Interviewer: The target is a DUF2442 domain-containing protein from an unclassified Aequorivita.

Target sequence: MTSKIISFEFIKDYEVRISFDDGQKFEIDLAKYLGKGFARELLDKKKFGELYIEPGGGLAWPNGYDICPVFLRNIVDKEKSELST

Starting antibody Fv, with heavy (HC) and light (LC) chains each numbered sequentially: VH: EVQLQESGPSLVKPSQTLSLTCSVTGDSITRGYWSWIRKFPGNKLEYMGYINAGGSAKYHPSLKSRISITRDTSKNQYYLQLNSVTTEDTATYYCASHADGVWGAGTTVTVSS VL: DIVLTQSPATLSVTPGDSVSLSCRASQSAVNNVHWYQQKSHESPRLLIKYTDERASGIPSRFSGSGSGTDFTLSINSVETEDFGMYFCQQRFGFPYTFGGGTKLEIK

Predicted structure:
Amino acid sequence: MTSKIISFEFIKDYEVRISFDDGQKFEIDLAKYLGKGFARELLDKKKFGELYIEPGGGLAWPNGYDICPVFLRNIVDKEKSELST
Amino acid sequence: EVQLQESGPSLVKPSQTLSLTCSVTGDSITRGYWSWIRKFPGNKLEYMGYINAGGSAKYHPSLKSRISITRDTSKNQYYLQLNSVTTEDTATYYCASHADGVWGAGTTVTVSS
Amino acid sequence: DIVLTQSPATLSVTPGDSVSLSCRASQSAVNNVHWYQQKSHESPRLLIKYTDERASGIPSRFSGSGSGTDFTLSINSVETEDFGMYFCQQRFGFPYTFGGGTKLEIK
């Protein structure tokens, strides 16, 4: 089931804390998802800081790059599974 | 571990500009969000604003016309300027790390003629 | 602005008592509410971040709960070093705001 992101907060560097509409919250380092194409512009911290939540509940930037909330949910769930062992 | 220390005058005359410095050690001010917060007599806290990792500032709407938050990354310091102060600006001023929740010791500023 | 109302304003207890401090928001702060302790002549100390996560080094007798508009700080078996002021803060909506505080004092 797809969850929508309802809030985020910048932490340090490219780390953000996100909250989904089901109440779950995660910290995630976005840097490794910004390394290609026009997403590389977002490694400039001024541009990274322009992050917003788009109407579908995903993360987006004014330069047109976006990240689907389902993609983020899957990454966070996978990382939690790997760290819990 | 991040540490913050405020410095600046303890007494400022009305209509003058209050200028404070926050010196940060243990972390780079380019890696997070850095706040100015003040505590009025009577224990009321006000979040004045922040400067983000990219150097952009955001200000409490009631202060927007007279506040400035800037930084010097080479010194790892950030600054508060508050113009046209009145006695109502008498407070203890704190700098704080947003991510770590660590505050400086605070500096008490009295606005008096 | 999201207004935070803390209650009670003062709470008088004997060491060993368990207490709960209330923070109510005028509109949803989701889970972005934080709790600070401030003792006389000290800077605020972060106790609880994001509603229910203890900050590093904070004893387990401190816990947080809530969501949306109602948030609680609980102290199980108050110790003498716990007396002082407690503030909640929301960081969901700018301007970020603080509650008026609860003074925890010895009975």
């Amino acid at each position: 089931m797809t969850s929508k992101i309802i809030s985020f907060e910048f932490i340090k560097d490219y780390e953000v804390r996100i909250s989904f509409d089901d109440g779950q919250k995660f910290e995630i380092d976005l840097a490794k998802y910004l390394g290609k194409g026009f997403a590389r512009e977002l490694l400039d911290k001024k541009k990274f800081g322009e992050l917003y939540i788009e109407p579908g509940g995903g993360l987006a930037w004014p330069n047109g790059y976006d990240i689907c909330p389902v993609f983020l949910r899957n990454i966070v769930d996978k990382e939690k599974s790997e760290l819990s062992t | 571990e991040v540490q913050l220390q405020e410095s600046g005058p303890s007494l400022v005359k009305p209509s003058q500009t209050l200028s404070l410095t926050c010196s940060v050690t243990g972390d780079s001010i380019t890696r997070g969000y850095w706040s100015w917060i003040r505590k009025f007599p009577g224990n009321k806290l006000e979040y004045m604003g922040y400067i983000n990792a990219g150097g952009s500032a955001k200000y409490h709407p009631s202060l927007k016309s007279r506040i400035s938050i800037t930084r010097d990354t080479s010194k790892n310091q950030y600054y508060l300027q508050l113009n046209s102060v009145t006695t109502e600006d008498t407070a203890t001023y704190y700098c704080a790390s947003h991510a770590d929740g660590v505050w400086g010791a605070g500096t008490t500023v009295t606005v008096s003629s | 602005d999201i207004v935070l109302t803390q209650s009670p304003a003062t709470l008088s207890v004997t060491p060993g008592d368990s207490v709960s401090l209330s923070c109510r928001a005028s509109q949803s702060a989701v889970n972005n509410v934080h709790w600070y302790q401030q003792k006389s002549h000290e800077s605020p100390r972060l106790l609880i971040k994001y509603t229910d996560e203890r900050a590093s080094g904070i004893p387990s007798r401190f816990s947080g709960s809530g969501s949306g508009t109602d948030f609680t700080l609980s102290i199980n078996s108050v110790e003498t070093e716990d007396f002082g002021m407690y503030f909640c803060q929301q960081r969901f909506g700018f301007p970020y705001t603080f509650g008026g505080g609860t003074k925890l004092e010895i009975k």

Designer: All structures and binding outcomes here are computed predictions, not measurements.

Interviewer: HC Y33, in CDR-H1, rests against target F10. Is Y33R a neutral change as far as binding goes?

Designer: No, it's predicted to be strongly detrimental. The model can't place this variant reliably on the target. Arginine is probably a poor substitute for a ring beside a nonpolar phenylalanine.

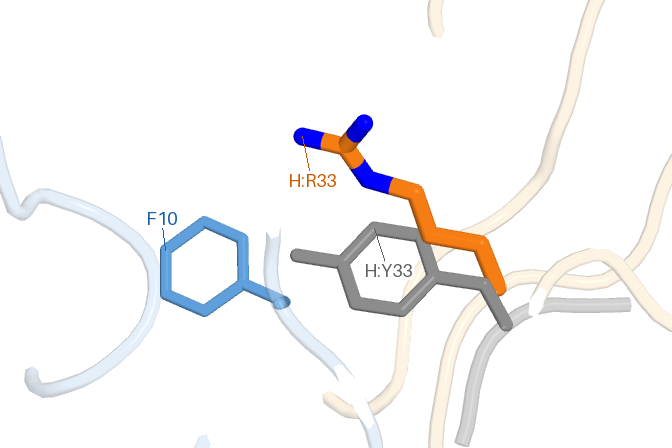
HC Y33R beside target F10, with the old side chain gray, the new one orange and target residues blue. Only one of the repeated predictions is pictured each time, with dashes for its possible hydrogen bonds; only those that persist from model to model count as bonds in the text.

Interviewer: HC R31 lies against target loop residue D13, making a salt bridge and a backbone hydrogen bond. Give me a call on R31W: keep, cut, or indifferent?

Designer: Cut; predicted binding worsens sharply, and no dependable complex emerges. Tryptophan adds bulk and has no positive charge to offer the aspartate, which may explain it.

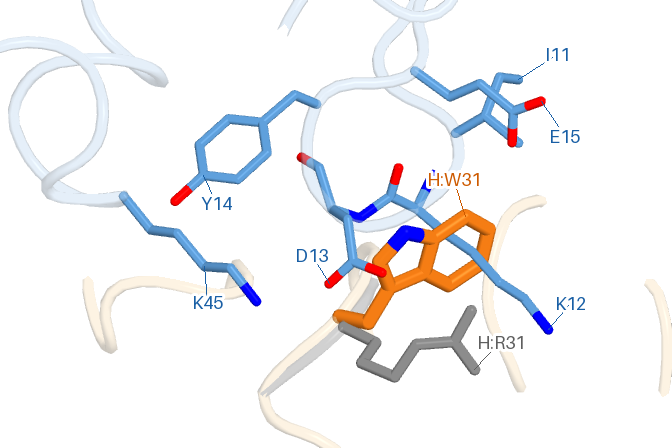
HC R31W overlaid on the earlier pose, near target K12, D13 and K45.

Interviewer: Back to HC Y33 and its contact with target F10. Verdict on Y33A?

Designer: Highly detrimental in the prediction, again with the binding arrangement uncertain. Neither a small side chain nor a long charged one replaces tyrosine, so its ring likely matters.

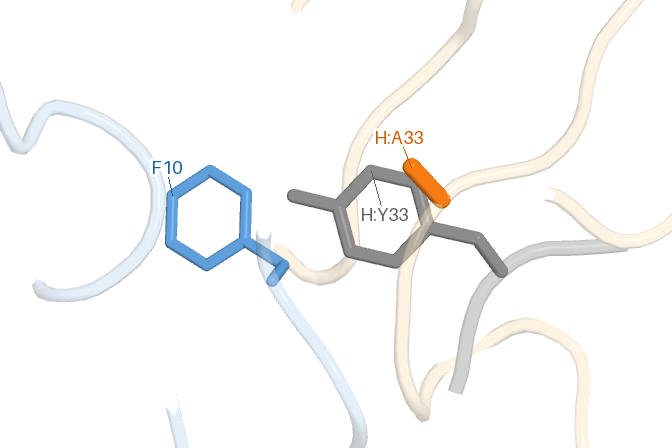
HC Y33A beside target F10.

Interviewer: LC Y50, in CDR-L2, touches target E9 and R17, and hydrogen-bonds to E9 and, through a backbone contact, K25. Weaker or stronger: the binder with Y50S?

Designer: Stronger, as modelled, so this becomes the working design. Serine keeps the R17 and backbone contacts and adds hydrogen bonding to K25. Target E9 gains LC H34 as a partner, while losing its bond to LC N32 and its packing with HC H98. HC A53 also meets target K45. Removing the ring may let the neighbors settle better around E9.

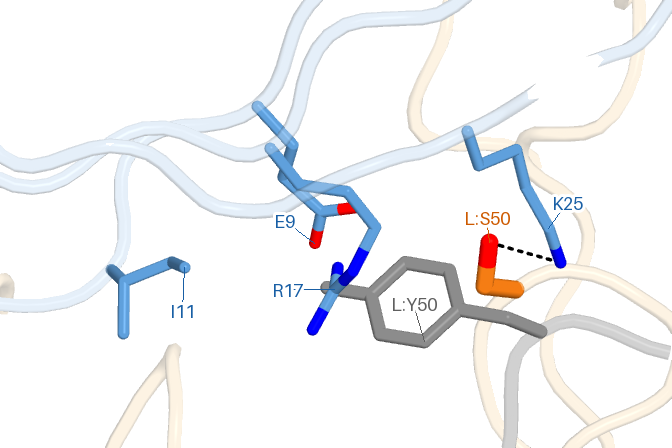
LC Y50S with target E9, I11, R17 and K25.

Interviewer: LC F92, in CDR-L3, leans on target S7. Does F92G make the binder bind better?

Designer: No, it's expected to bind worse. Glycine makes no lasting contact. New contacts appear elsewhere, but HC D100 loses its salt bridge to target K12, and LC N31 its bond to target S19. The ring may help steady the whole interface.

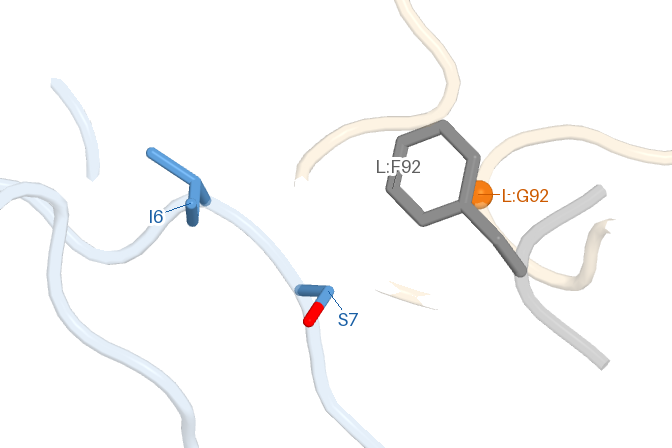
LC F92G near target I6 and S7.

Interviewer: LC N32, in CDR-L1, only grazes target S7, F8 and E9. Is N32D neutral for binding?

Designer: No, it's computed to be very detrimental, with no trustworthy placement on the target. A negative charge beside E9 is the likely problem. Even a lightly touching position can be selective.

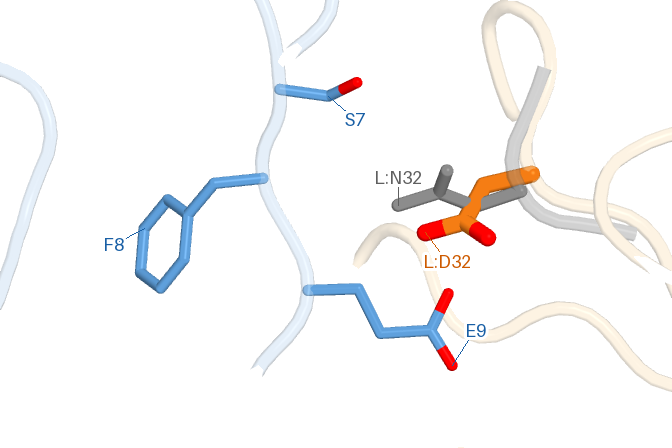
LC N32D overlaid on the earlier pose, near target S7, F8 and E9.

Interviewer: LC R91, in CDR-L3, sits against target E9 and forms a salt bridge with it. Keep, cut, or indifferent on R91G?

Designer: Cut; predicted binding falls steeply, and the model no longer settles on a complex. Glycine removes both the packing and the countercharge, probably leaving E9 poorly accommodated.

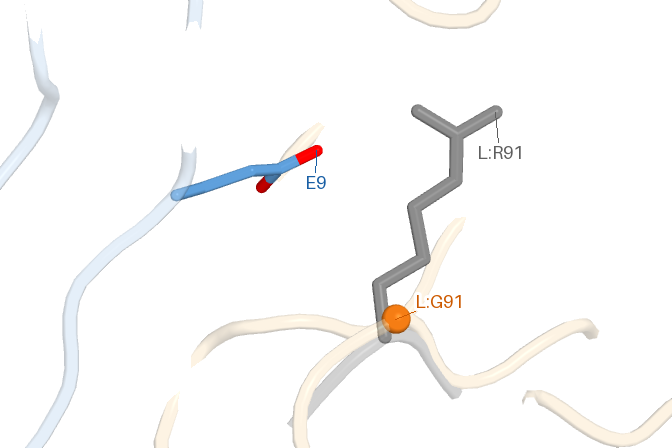
LC R91G overlaid on the earlier pose, near target E9.

Interviewer: LC E53, in CDR-L2, has a salt bridge to target K25 but lies near the like-charged target E27. Verdict on E53W?

Designer: Beneficial in the prediction, and it joins Y50S in the working design. Tryptophan spreads across target R17, K25 and E27, while framework residue LC K49 gains a salt bridge to E27. Those long side chains have nonpolar stems that suit a broad ring. That, plus relief from repulsion, plausibly outweighs the lost bridge.

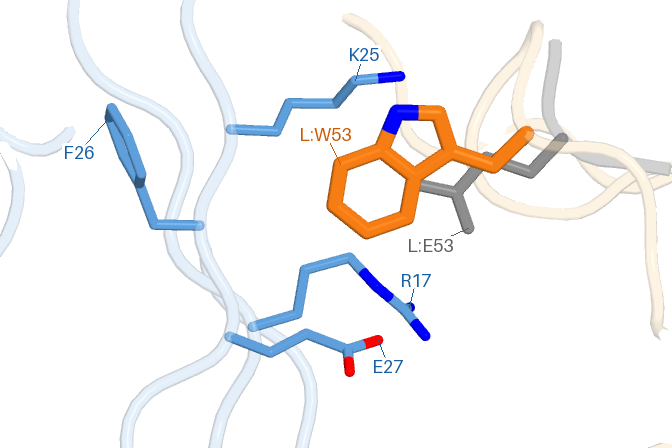
LC E53W with target R17, K25, F26 and E27.

Interviewer: HC G32, in CDR-H1, just brushes target I11 and K12. Weaker or stronger with G32D?

Designer: Stronger, by prediction, so it's carried forward too. Aspartate nestles against K12. The charges are complementary, which may help, although no salt bridge between them is modelled. Elsewhere, LC V30 and N31 pick up contacts with target S7, and the LC K49 bridge to target E27 goes.

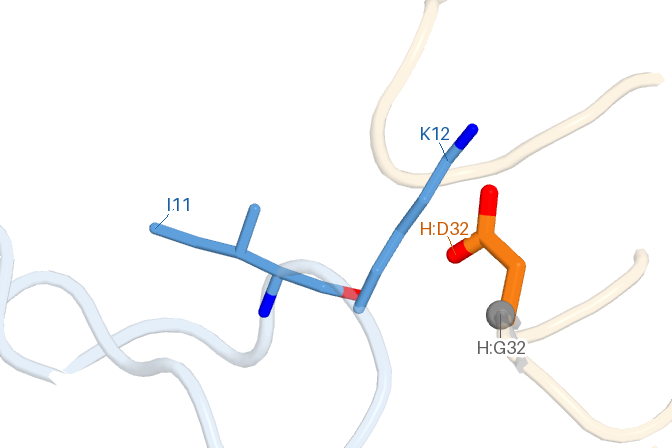
HC G32D beside target I11 and K12.

Interviewer: LC D52, in CDR-L2, makes a salt bridge with target K25. Does D52N improve binding?

Designer: No, predicted binding stays about the same, so aspartate stays. Asparagine hydrogen-bonds to K25 instead, suggesting that a polar group of this size suffices without the charge.

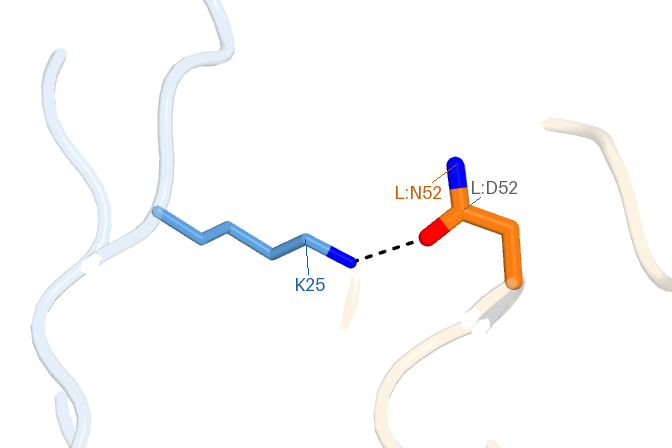
LC D52N beside target K25.

Interviewer: HC A99, in CDR-H3, fits against target I11 and K12. Is A99V a neutral change?

Designer: No, it's modelled as detrimental. Valine touches the same residues, so the contacts don't explain the drop. Its branched side chain may be too bulky here.

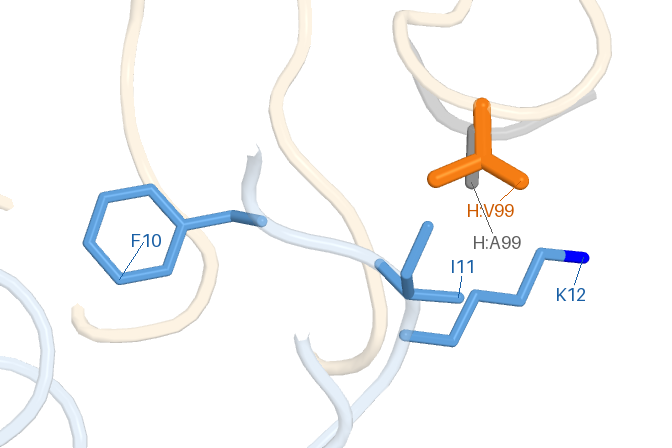
HC A99V with target F10, I11 and K12.

Interviewer: Return to LC D52 and its bridge to target K25. Your call on D52Q?

Designer: Cut; binding is expected to be much worse, and the binder's position becomes uncertain. Since asparagine is tolerated, losing the charge seems insufficient to explain this. Glutamine's extra length is the likelier cause.

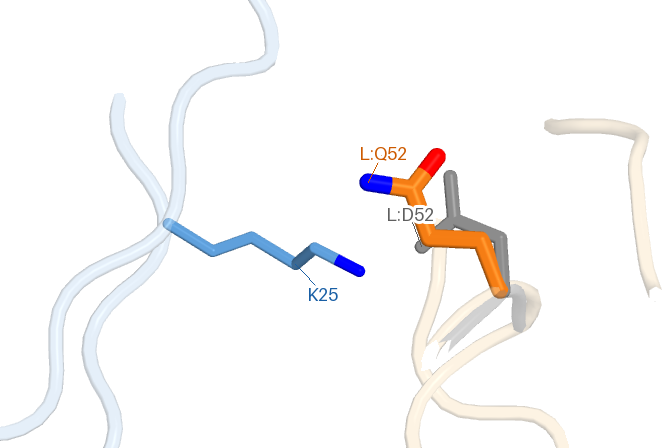
LC D52Q overlaid on the earlier pose, near target K25.

Interviewer: LC S50 touches target R17 and hydrogen-bonds with target K25. Verdict on S50T?

Designer: Neutral, as computed, so serine remains. Threonine touches both residues, keeps the backbone bond and gains a hydrogen bond to R17. Serine's other bond to K25 goes, as do some contacts from LC N31 and R91. Gains and losses appear to balance.

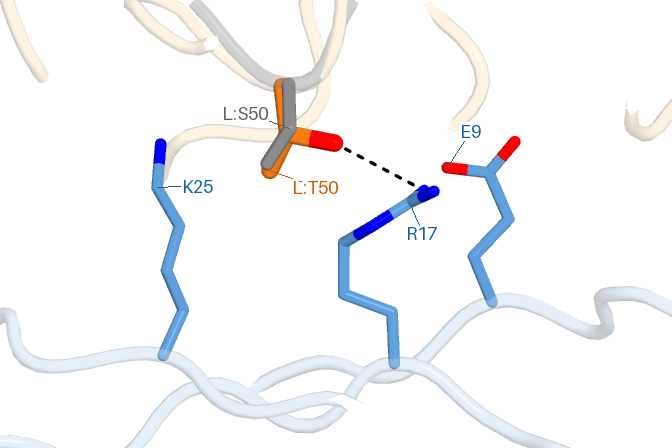
LC S50T with target E9, R17 and K25.

Interviewer: Consider LC F92 again, resting on target S7. Weaker or stronger with F92Y?

Designer: Neither, in the prediction, and phenylalanine stays. Tyrosine covers S7 too, though LC N31 loses its bond to that serine. Alongside the glycine result, this suggests the ring is useful and the hydroxyl adds little.

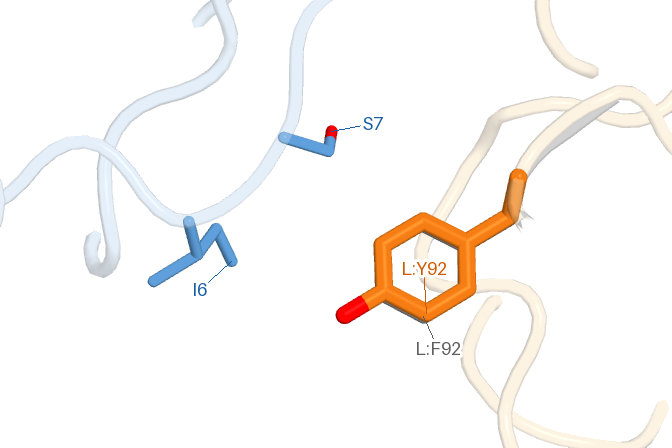
LC F92Y near target I6 and S7.

Interviewer: HC A53, in CDR-H2, contacts K45 on a target helix. Does A53G make it bind better?

Designer: No, modelled binding hardly moves, so alanine is retained. Glycine only skims K45, but HC N52 now hydrogen-bonds to that lysine's backbone and HC S56 meets target K46, perhaps compensating.

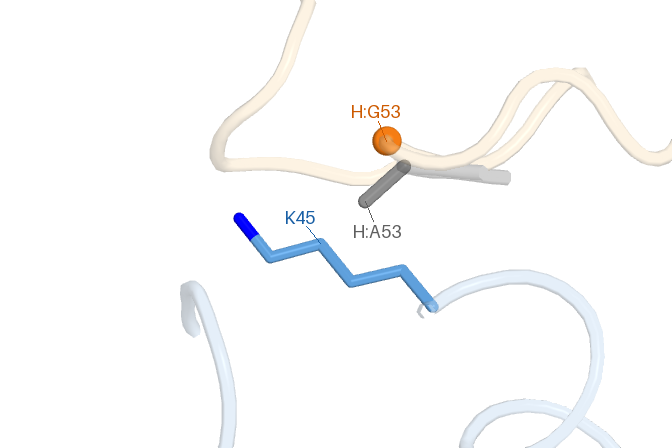
HC A53G beside target K45.

Interviewer: LC N31, in CDR-L1, hydrogen-bonds to target S7 and S19 and lies against target K25. Is N31M neutral?

Designer: Yes, it's predicted to be neutral, and isn't adopted. Methionine keeps only the K25 contact, while LC N32 takes over bonding to S7. Asparagine's hydrogen bonds here look dispensable.

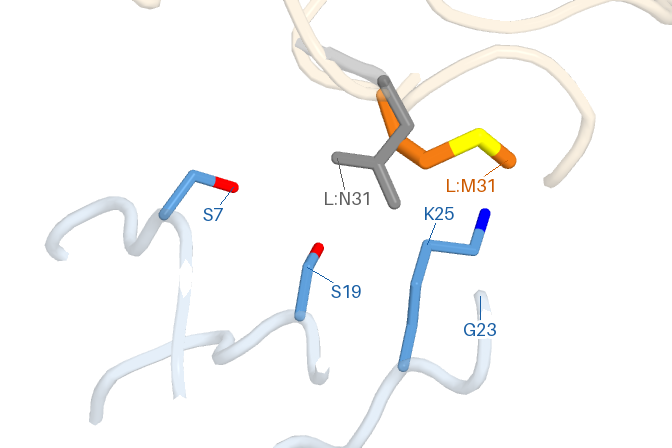
LC N31M with target S7, S19, G23 and K25.

Interviewer: HC R31 still has its salt bridge, packing and backbone bond with target D13, and sits near the like-charged target K12. Keep, cut, or indifferent on R31N?

Designer: Cut; computed binding worsens greatly. Asparagine preserves the backbone bond and packing but loses the salt bridge. LC N31 also lets go of target S7, though that happens in neutral variants too. Together with R31W, this points to the charge pairing with D13 as important.

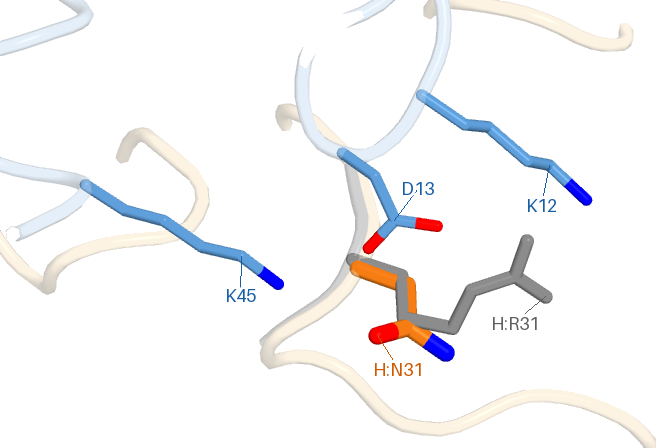
HC R31N with target K12, D13 and K45.

Interviewer: HC N52, in CDR-H2, has only glancing contact with target K45, K46 and G49. Verdict on N52S?

Designer: Neutral by prediction, so the working design stands. Serine has no persistent target contact. HC A53 slips off target K45, and LC V30 and N31 off target S7, suggesting these contacts contribute little.

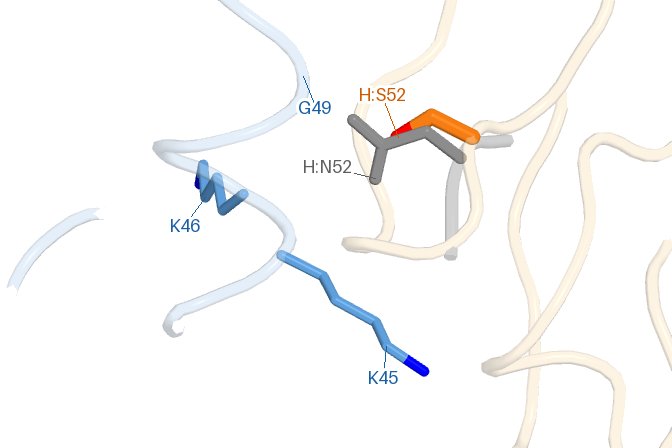
HC N52S near target K45, K46 and G49.

Interviewer: Which design comes out best overall?

Designer: The one carrying LC Y50S, LC E53W and HC G32D. It's predicted to bind far better than the starting antibody, with a confidently modelled interface.

Final sequence: VH: EVQLQESGPSLVKPSQTLSLTCSVTGDSITRDYWSWIRKFPGNKLEYMGYINAGGSAKYHPSLKSRISITRDTSKNQYYLQLNSVTTEDTATYYCASHADGVWGAGTTVTVSS VL: DIVLTQSPATLSVTPGDSVSLSCRASQSAVNNVHWYQQKSHESPRLLIKSTDWRASGIPSRFSGSGSGTDFTLSINSVETEDFGMYFCQQRFGFPYTFGGGTKLEIK

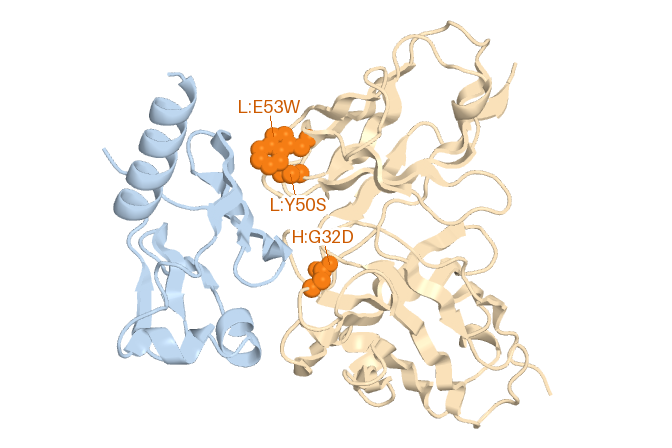
The whole final complex, with the target pale blue, the binder pale orange and the side chains that differ from the start as orange spheres.

Interviewer: What does this target want from a binder?

Designer: The predictions favor a binder that follows the target strand from I6 to K12 and gives the acidic residues in and beside it positive partners: LC R91 for E9 and HC R31 for D13. They favor rings at HC 33, against target F10, and LC 92, against target S7. Target K12 suits acidic neighbors, with HC D32 joining the salt bridges from HC D27 and D100.

Around target R17, K25 and E27, the preferred arrangement is serine or threonine at LC 50, aspartate or asparagine at LC 52, and a broad tryptophan at LC 53. LC 31, HC 52 and HC 53 tolerate the changes tried.

The predictions argue against removing those arginines or the rings at HC 33 and LC 92, and against putting a negative charge at LC 32 near target E9. They also discourage modest growth at HC 99 and LC 52, where valine and glutamine respectively weaken modelled binding.